The target is a putative pterin-4-alpha-carbinolamine dehydratase from Colwellia psychrerythraea.

Target sequence: MTVQSNNKLASQVCEACHVDAPKVSDEELKELIGLIPDWVPQVRDNVMMLEREYKFKNYKLAWAFANKVSELAESEFHHPSILLEWGKVTVTWWTHSIGGLHKNDFICAAKTDQLGD

Starting nanobody, numbered sequentially along the chain: QVQLVESGGGSVQAGGSLRLSCAASGNTSSIKTMGWFRQAPGKEREGVAALSIKYGLTYYADSVKGRFTVSLDNAKNTVYLQMNSLKPEDTALYYCAAVDEDLFTTILEPEKWDYWGQGTQVTVSA

Here is the predicted structure of the unmutated complex.
């Protein structure tokens, strides 16, 4: 079964993630990544992450978007890396305490998508 | 029915380089992941490097990180393994592999892969 929209993820609230929480499995990842198709999984230093680049006409628009992502991170108490460049913002979600991906990362990726509307 | 044909193996001195090629043919449109495995005599087959076709994501065994690079030429349905700074420990039969599934954390586990080449020998002398 294919879950139909990132709206279902975006309506969820990030939950507390303790250091013993398991990383998402390959089966979970396959299902969840399908809900956020513009995000690309990647691995840096053996840590799996979710990454998306957002493009803008100029720096001021990119800056405004980066601020919205920062506000989202504070409201969810879950934080990405944000790379702000002229005309581009790169957002990368992962869960630091487990060194990999948790469902929260997918929830926050989906909420980030809604900010770029 | 996917067929995988490796080439580029051979003998080199330690510190040398080799480039392996693997051409895929047959019903290749369903392939989502390609990669390289190796088996030294008396050892189990182990994952070396793999590439997610959709995401362009590359994975490497710790023993080869920084020395080996996997890449894909979509136009030729060919995956490559560039092997630099070769060590005697890299001596093995190298297999190309493919699978119709996206793999992530299990991508270097041999049992997850469906299609296999016949292998090409790499021998690294001290």
């Amino acid at each position: 079964m294919t879950v139909q929209s990132n709206n279902k993820l975006a309506s969820q609230v990030c939950e507390a993630c303790h250091v013993d929480a398991p990383k998402v499995s390959d089966e979970e990842l396959k299902e969840l990544i399908g809900l956020i198709p513009d995000w690309v999984p990647q691995v840096r230093d053996n840590v799996m992450m979710l990454e998306r680049e957002y493009k803008f006409k100029n720096y001021k628009l990119a800056w405004a978007f980066a601020n919205k992502v920062s506000e989202l991170a504070e409201s969810e108490f879950h934080h990405p890396s944000i790379l702000l460049e002229w005309g581009k913002v790169t957002v990368t979600w992962w869960t630091h305490s487990i060194g990999g991906l948790h469902k929260n990362d997918f929830i926050c990726a989906a909420k980030t998508d809604q900010l770029g509307d | 029915q996917v067929q995988l044909v490796e080439s580029g193996g051979g003998s080199v001195q330690a510190g040398g380089s080799l480039r392996l090629s693997c051409a895929a043919s047959g019903n290749t449109s369903s392939i989502k992941t390609m990669g390289w495995f190796r088996q030294a005599p008396g050892k189990e087959r182990e994952g070396v490097a793999a590439l997610s076709i959709k995401y362009g994501l590359t994975y490497y065994a710790d023993s080869v990180k920084g020395r080996f690079t996997v890449s894909l030429d979509n136009a030729k349905n060919t995956v490559y393994l560039q092997m630099n700074s070769l060590k005697p420990e890299d001596t093995a039969l190298y297999y190309c592999a493919a699978v119709d599934e996206d793999l992530f954390t299990t991508i270097l586990e041999p049992e997850k892969w469906d299609y296999w080449g016949q292998g090409t020998q790499v021998t690294v002398s001290a």

All structures and outcomes here are computed, and none has been tested by experiment.

With tryptophan in place of the binder's Phe104, in CDR3, the nanobody is predicted to bind worse. Phenylalanine lies against the target's Asp26, Leu29, Pro41 and Met48, and its backbone hydrogen-bonds to Asp26. The variant cannot be placed reliably, perhaps because the larger ring does not fit. The starting design remains the incumbent.

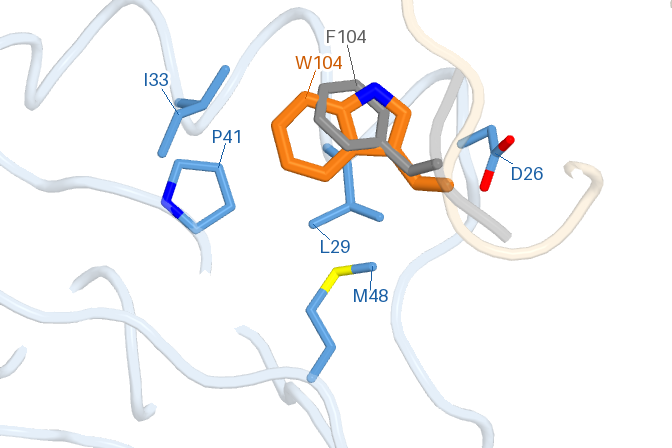
Tryptophan (orange) in place of Phe104 (gray), with target Asp26, Leu29, Pro41 and Met48 in blue. In every panel, a dashed line is a polar contact in that particular model; a bond that most other predictions lack is treated as absent in the text.

Lysine in place of Thr58 and tyrosine in place of Thr105 make the modelled interaction much stronger. CDR2 position 58 has no steady target contact before or after. Thr105 only hydrogen-bonds to the target's Asp26, whereas tyrosine keeps the backbone bond, packs against Lys23, Leu29 and Met48, and hydrogen-bonds to the Leu101 backbone. That suggests tyrosine drives the gain, though the mutations arrive together. This variant becomes the incumbent.

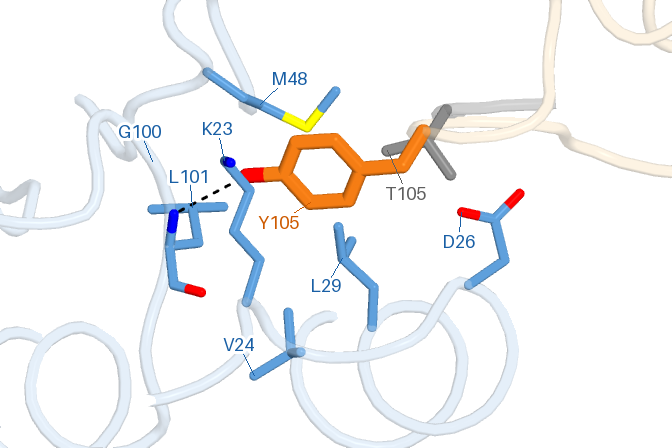
Tyrosine in place of Thr105, with target Lys23, Asp26, Leu29, Met48 and Leu101.

Serine in place of Tyr55, in CDR2, is expected to hurt badly. The tyrosine rests on the target's Pro41, and aromatic rings pair well with proline. Serine is probably too small to cover it, and the binding pose becomes uncertain. Tyr55 stays.

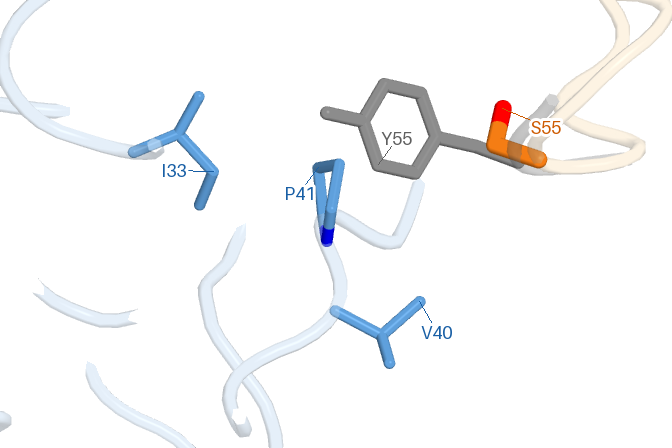
Serine in place of Tyr55, overlaid on the earlier pose, with target Val40 and Pro41.

A variant with methionine in place of Leu57 and serine in place of Phe104 is predicted to bind far worse. Met57 keeps leucine's contacts with the target's Pro41 and Gln42 and adds Val43. Ser104 hydrogen-bonds to Asp26 but gives up the ring's packing, the likelier cause. The binder's Thr106 also loses its backbone bond and packing with Asp26, and new contacts from its Leu103 and Lys112 do not compensate. Neither mutation is kept.

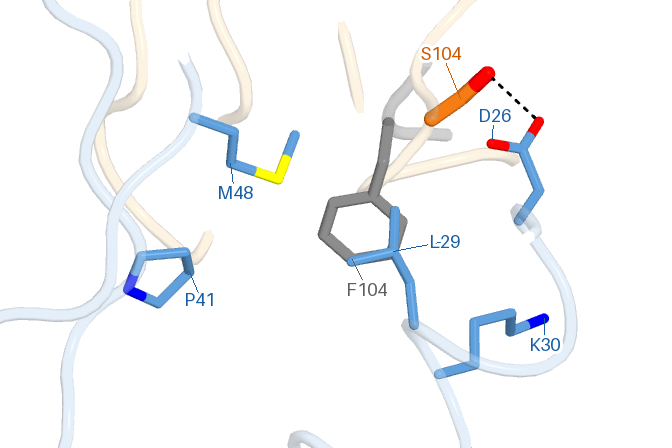
Serine in place of Phe104, with target Asp26, Leu29, Lys30, Pro41 and Met48.

The modelled interaction gets much weaker with glutamate in place of Asp102 and threonine in place of Tyr105. Either acid at 102 only grazes the target's Lys30. Threonine returns to bonding with Asp26 alone, so the loss of tyrosine's packing and its bond to the target's Leu101 probably explains the drop. The incumbent stands.

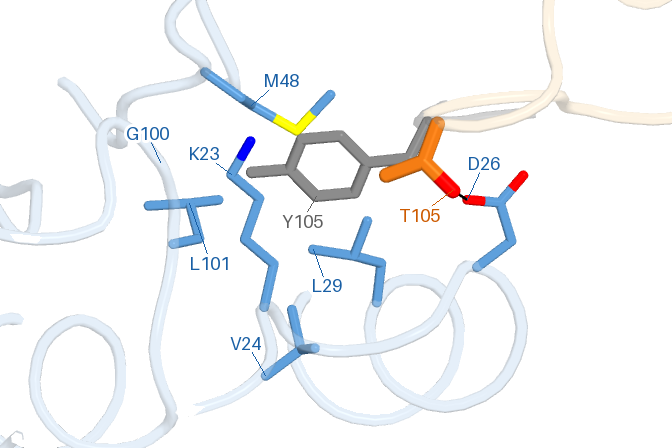
Threonine in place of Tyr105, with target Lys23, Asp26, Leu29, Met48 and Leu101.

Putting arginine in place of Tyr55 and histidine in place of Phe104 is computed to be highly unfavorable. No dependable pose emerges. Both mutations put more polar groups on largely nonpolar target surface, at Pro41 and around Leu29 and Met48, and either could be responsible. Both are dropped.

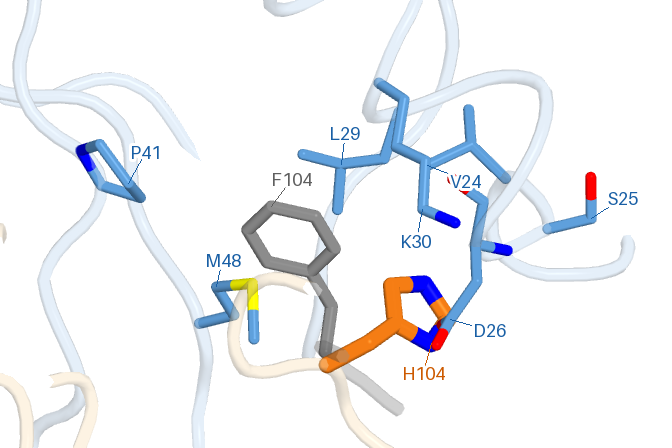
Histidine in place of Phe104, overlaid on the earlier pose, with target Asp26, Leu29, Pro41 and Met48.

With phenylalanine in place of Tyr105, predicted binding is far worse. Only a hydroxyl is removed, yet the complex is no longer modelled with confidence. The hydroxyl's apparent partner is the backbone of the target's Leu101, which suggests that this bond anchors the ring. Tyrosine is retained.

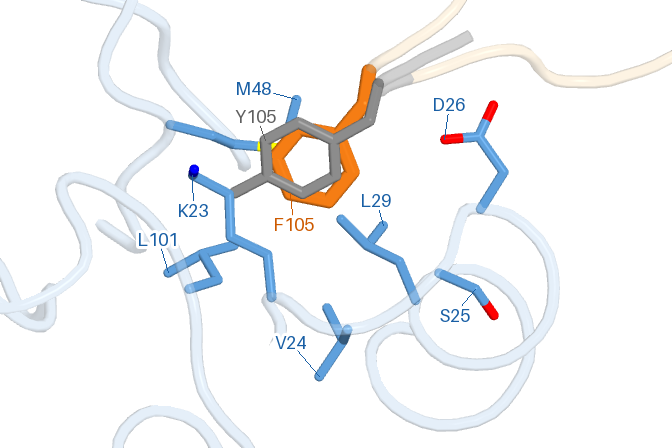
Phenylalanine in place of Tyr105, with target Lys23, Leu29, Met48 and Leu101.

Glycine in place of Leu57, together with glutamine in place of Tyr105, is expected to hurt greatly. Glycine loses the packing on the target's Pro41 and Gln42. Glutamine keeps the backbone bond to Asp26 and finds the target's Val24 backbone, but lacks tyrosine's packing and its bond to Leu101. Both losses may contribute, and the incumbent is unchanged.

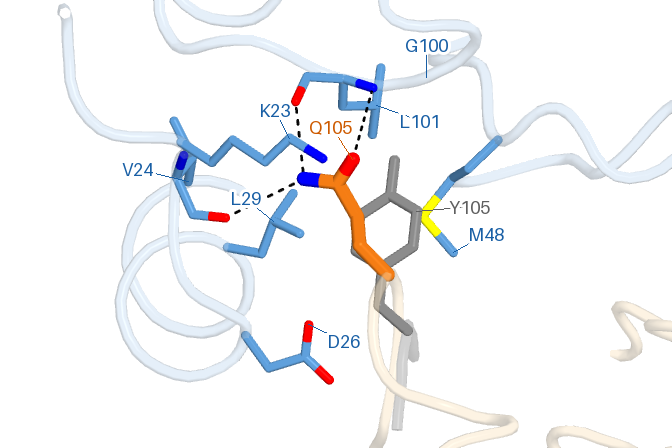
Glutamine in place of Tyr105, with target Val24, Asp26, Leu29, Met48 and Leu101.

Leucine in place of Ser52 and threonine in place of Tyr105 weaken the modelled interaction. Neither residue at CDR2 position 52 touches the target steadily, and Thr105 again holds only Asp26. The drop is smaller than in the earlier threonine variant, for reasons the contacts do not show. The pair is discarded.

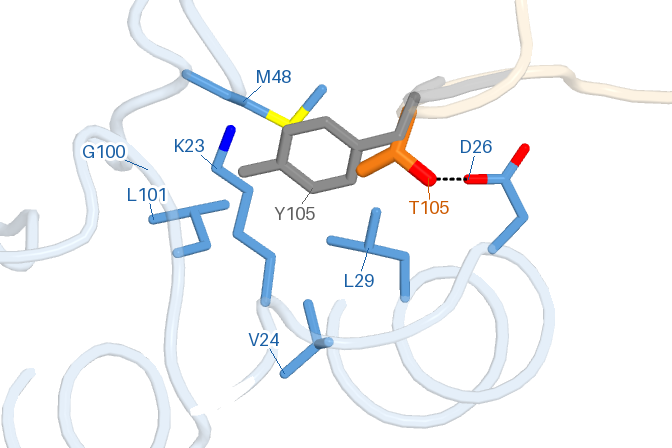
Threonine in place of Tyr105, near target Lys23, Asp26, Leu29, Met48 and Leu101.

Carrying isoleucine in place of Asp102 and aspartate in place of Tyr105, the nanobody is predicted to bind much worse. Its position on the target is unresolved. Asp102 only brushes the target's Lys30, so suspicion falls on position 105, where the ring is lost and a negative charge would sit near the target's Asp26. Neither mutation carries forward.

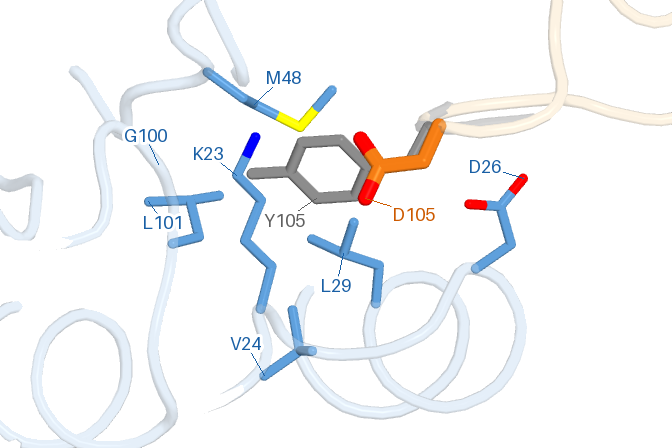
Aspartate in place of Tyr105, with target Lys23, Asp26, Leu29 and Met48.

Threonine in place of Phe104 with leucine in place of Thr106 is computed to be very unfavorable. In the incumbent, Thr106 holds the target's Asp26 through both backbone and side chain. Leucine has no hydroxyl to offer, and threonine at 104 is much smaller than the ring it replaces, so either could explain the lack of a trustworthy pose. The incumbent stays.

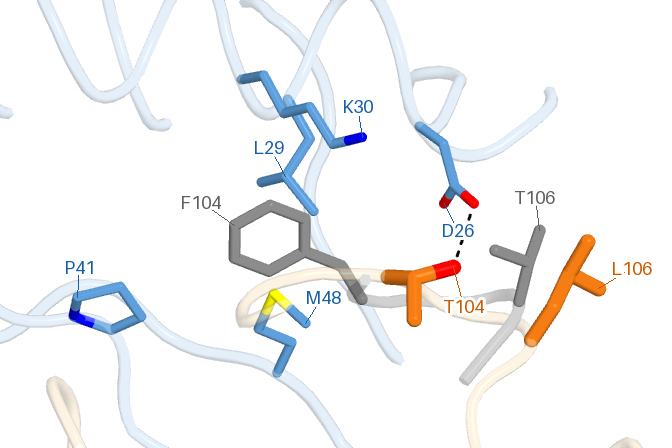
Threonine in place of Phe104 and leucine in place of Thr106, with target Asp26, Leu29 and Met48.

The modelled interaction is far weaker with asparagine in place of Phe104 and tryptophan in place of Tyr105. The variant finds no convincing placement. Asparagine is small and polar for the target's Leu29 and Met48 patch, and tryptophan probably cannot reproduce tyrosine's bond to Leu101. Both are rejected.

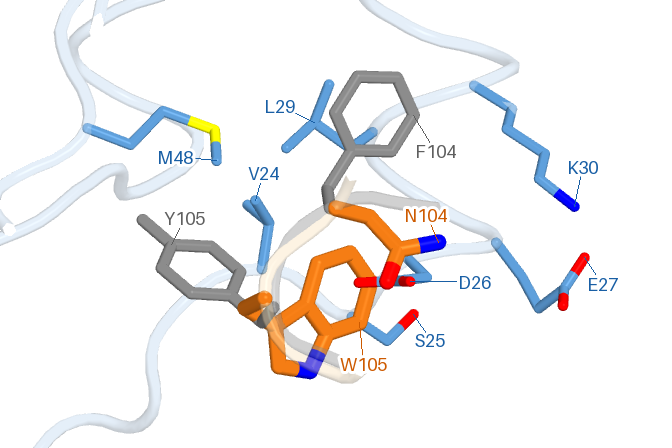
Asparagine in place of Phe104 and tryptophan in place of Tyr105, overlaid on the earlier pose, with target Asp26, Leu29 and Met48.

Glycine in place of Leu57 and aspartate in place of Thr106 are together expected to hurt severely. Glycine only skims the target's Val40 and Pro41, while Asp106 trades hydrogen bonds to the target's Asp26 for likely charge repulsion. New contacts from the binder's Tyr59, Lys65 and Tyr105 do not rescue the variant, and it is set aside.

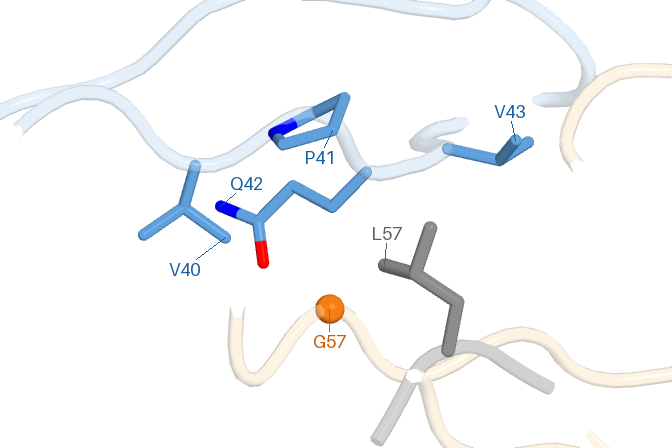
Glycine in place of Leu57, with target Val40, Pro41, Gln42 and Val43.

Tryptophan in place of Tyr59, in CDR2, leaves predicted binding about the same. Both rings lie against the target's Val43 and Met48, so the site seems to have room for extra bulk without rewarding it. The incumbent keeps its tyrosine.

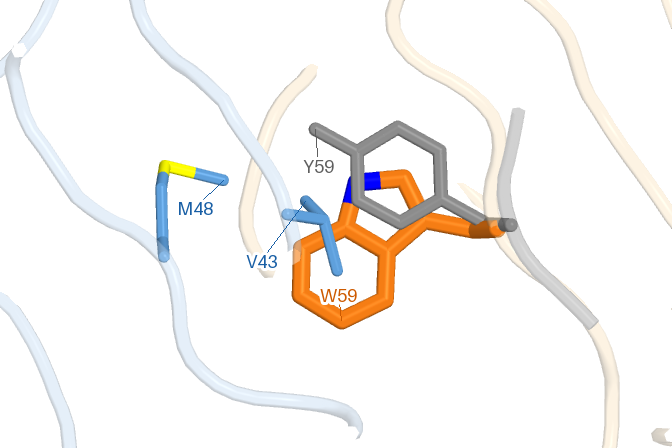
Tryptophan in place of Tyr59, with target Val43 and Met48.

With leucine in place of Ser52 and phenylalanine in place of Tyr59, the modelled interaction gets stronger. Leu52 makes no steady target contact, and Phe59 covers the same nonpolar Val43 and Met48, apparently needing no hydroxyl. Elsewhere, the binder's Lys65 gains a hydrogen bond to the backbone of the target's Asp45, and the binder's Asp102 backbone gains one to Lys30. Neither mutation can be credited alone, and both enter the new incumbent.

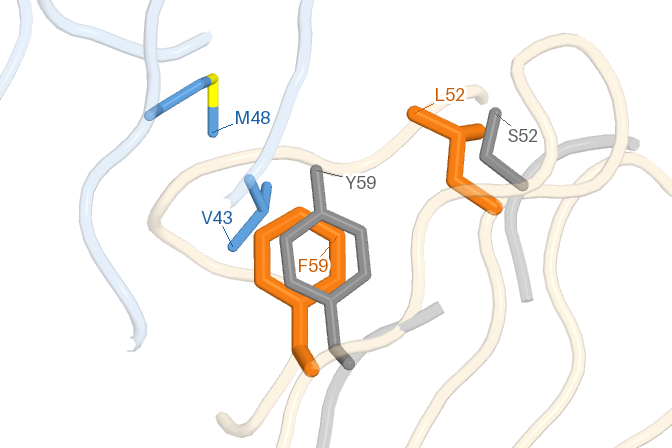
Phenylalanine in place of Tyr59 and leucine in place of Ser52, with target Val43 and Met48.

Threonine in place of Leu57 is predicted to bind better. Leucine packs against the target's Pro41, Gln42 and Val43; threonine keeps Gln42 and hydrogen-bonds to the Pro41 backbone, plausibly satisfying an exposed strand edge. The binder's Phe104 now reaches Pro41, its Lys65 moves from the target's Asp45 to Asn46, and its Tyr60 loses a backbone bond to Asn46. This variant takes over as incumbent.

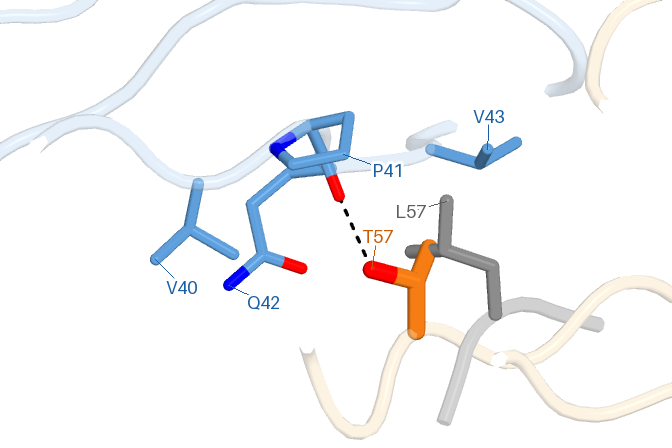
Threonine in place of Leu57, with target Pro41, Gln42 and Val43.

Methionine in place of Leu52 plus phenylalanine in place of Tyr105 is computed to be strongly unfavorable. Position 52 loses only a faint touch on the target's Pro41. Phe105 packs against Lys23, Val24 and Leu29 but loses Met48 and the bond to Leu101, again pointing to the hydroxyl. The incumbent holds.

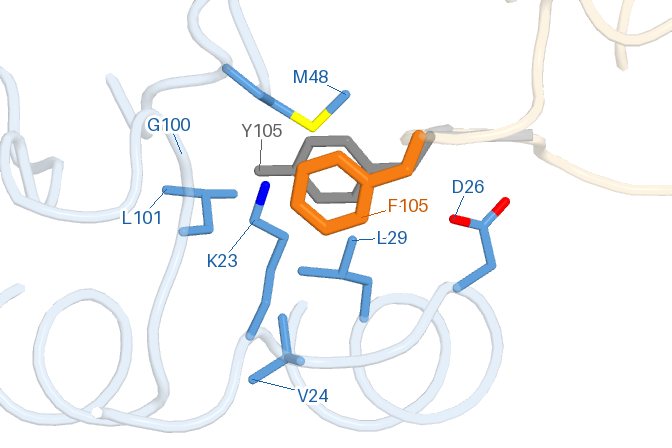
Phenylalanine in place of Tyr105, with target Lys23, Val24, Leu29, Met48 and Leu101.

A variant with isoleucine in place of Thr57 and leucine in place of Glu101 is predicted to bind worse. Isoleucine packs on the target's Pro41, Gln42 and Val43 but loses the backbone bond, and leucine forfeits the salt bridge to the target's Lys30. The binder's Lys65 and Phe104 also lose their contacts with Asn46 and Pro41, respectively. Either mutation could be responsible, and neither is kept.

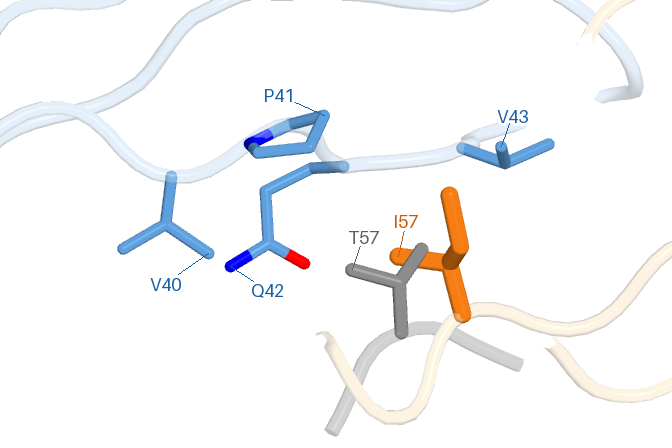
Isoleucine in place of Thr57, with target Pro41, Gln42 and Val43.

The best design overall carries Leu52, Thr57, Lys58, Phe59 and Tyr105. It has a confidently modelled interface and is predicted to bind far better than the start.

Final sequence: QVQLVESGGGSVQAGGSLRLSCAASGNTSSIKTMGWFRQAPGKEREGVAALLIKYGTKFYADSVKGRFTVSLDNAKNTVYLQMNSLKPEDTALYYCAAVDEDLFYTILEPEKWDYWGQGTQVTVSA

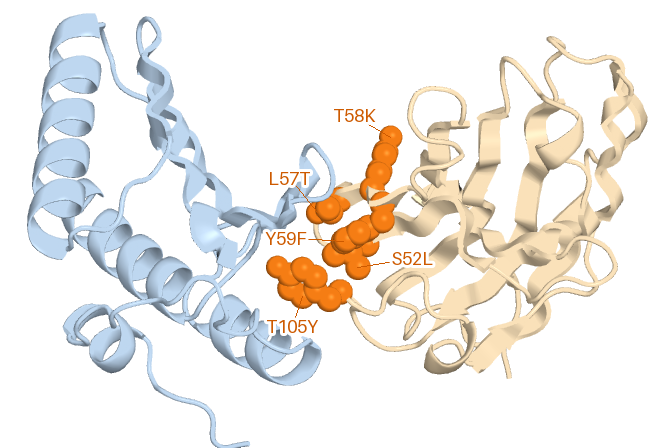
The final complex, with the target pale blue, the binder pale orange and the mutated side chains as orange spheres.

The predictions favor a CDR3 whose backbone at positions 104 to 106 hydrogen-bonds to the target's Asp26. Its side chains should be phenylalanine at 104, over Leu29, Pro41 and Met48; tyrosine at 105, for packing and the bond to the target's Leu101; and threonine at 106, for a further bond to Asp26. The binder's Glu101 adds a salt bridge to Lys30.

In CDR2, they favor tyrosine at 55 against the target's Pro41, threonine at 57 to bond with that proline's backbone, and an aromatic ring at 59 over Val43 and Met48. The binder's framework residues Asp62 and Lys65 hydrogen-bond to the target's Asn46, while positions 52 and 58 make little or no contact.

The predictions argue against enlarging Phe104, removing the Tyr105 hydroxyl, replacing the rings at 55, 104 or 105 with small or polar residues, and placing a negative charge beside the target's Asp26.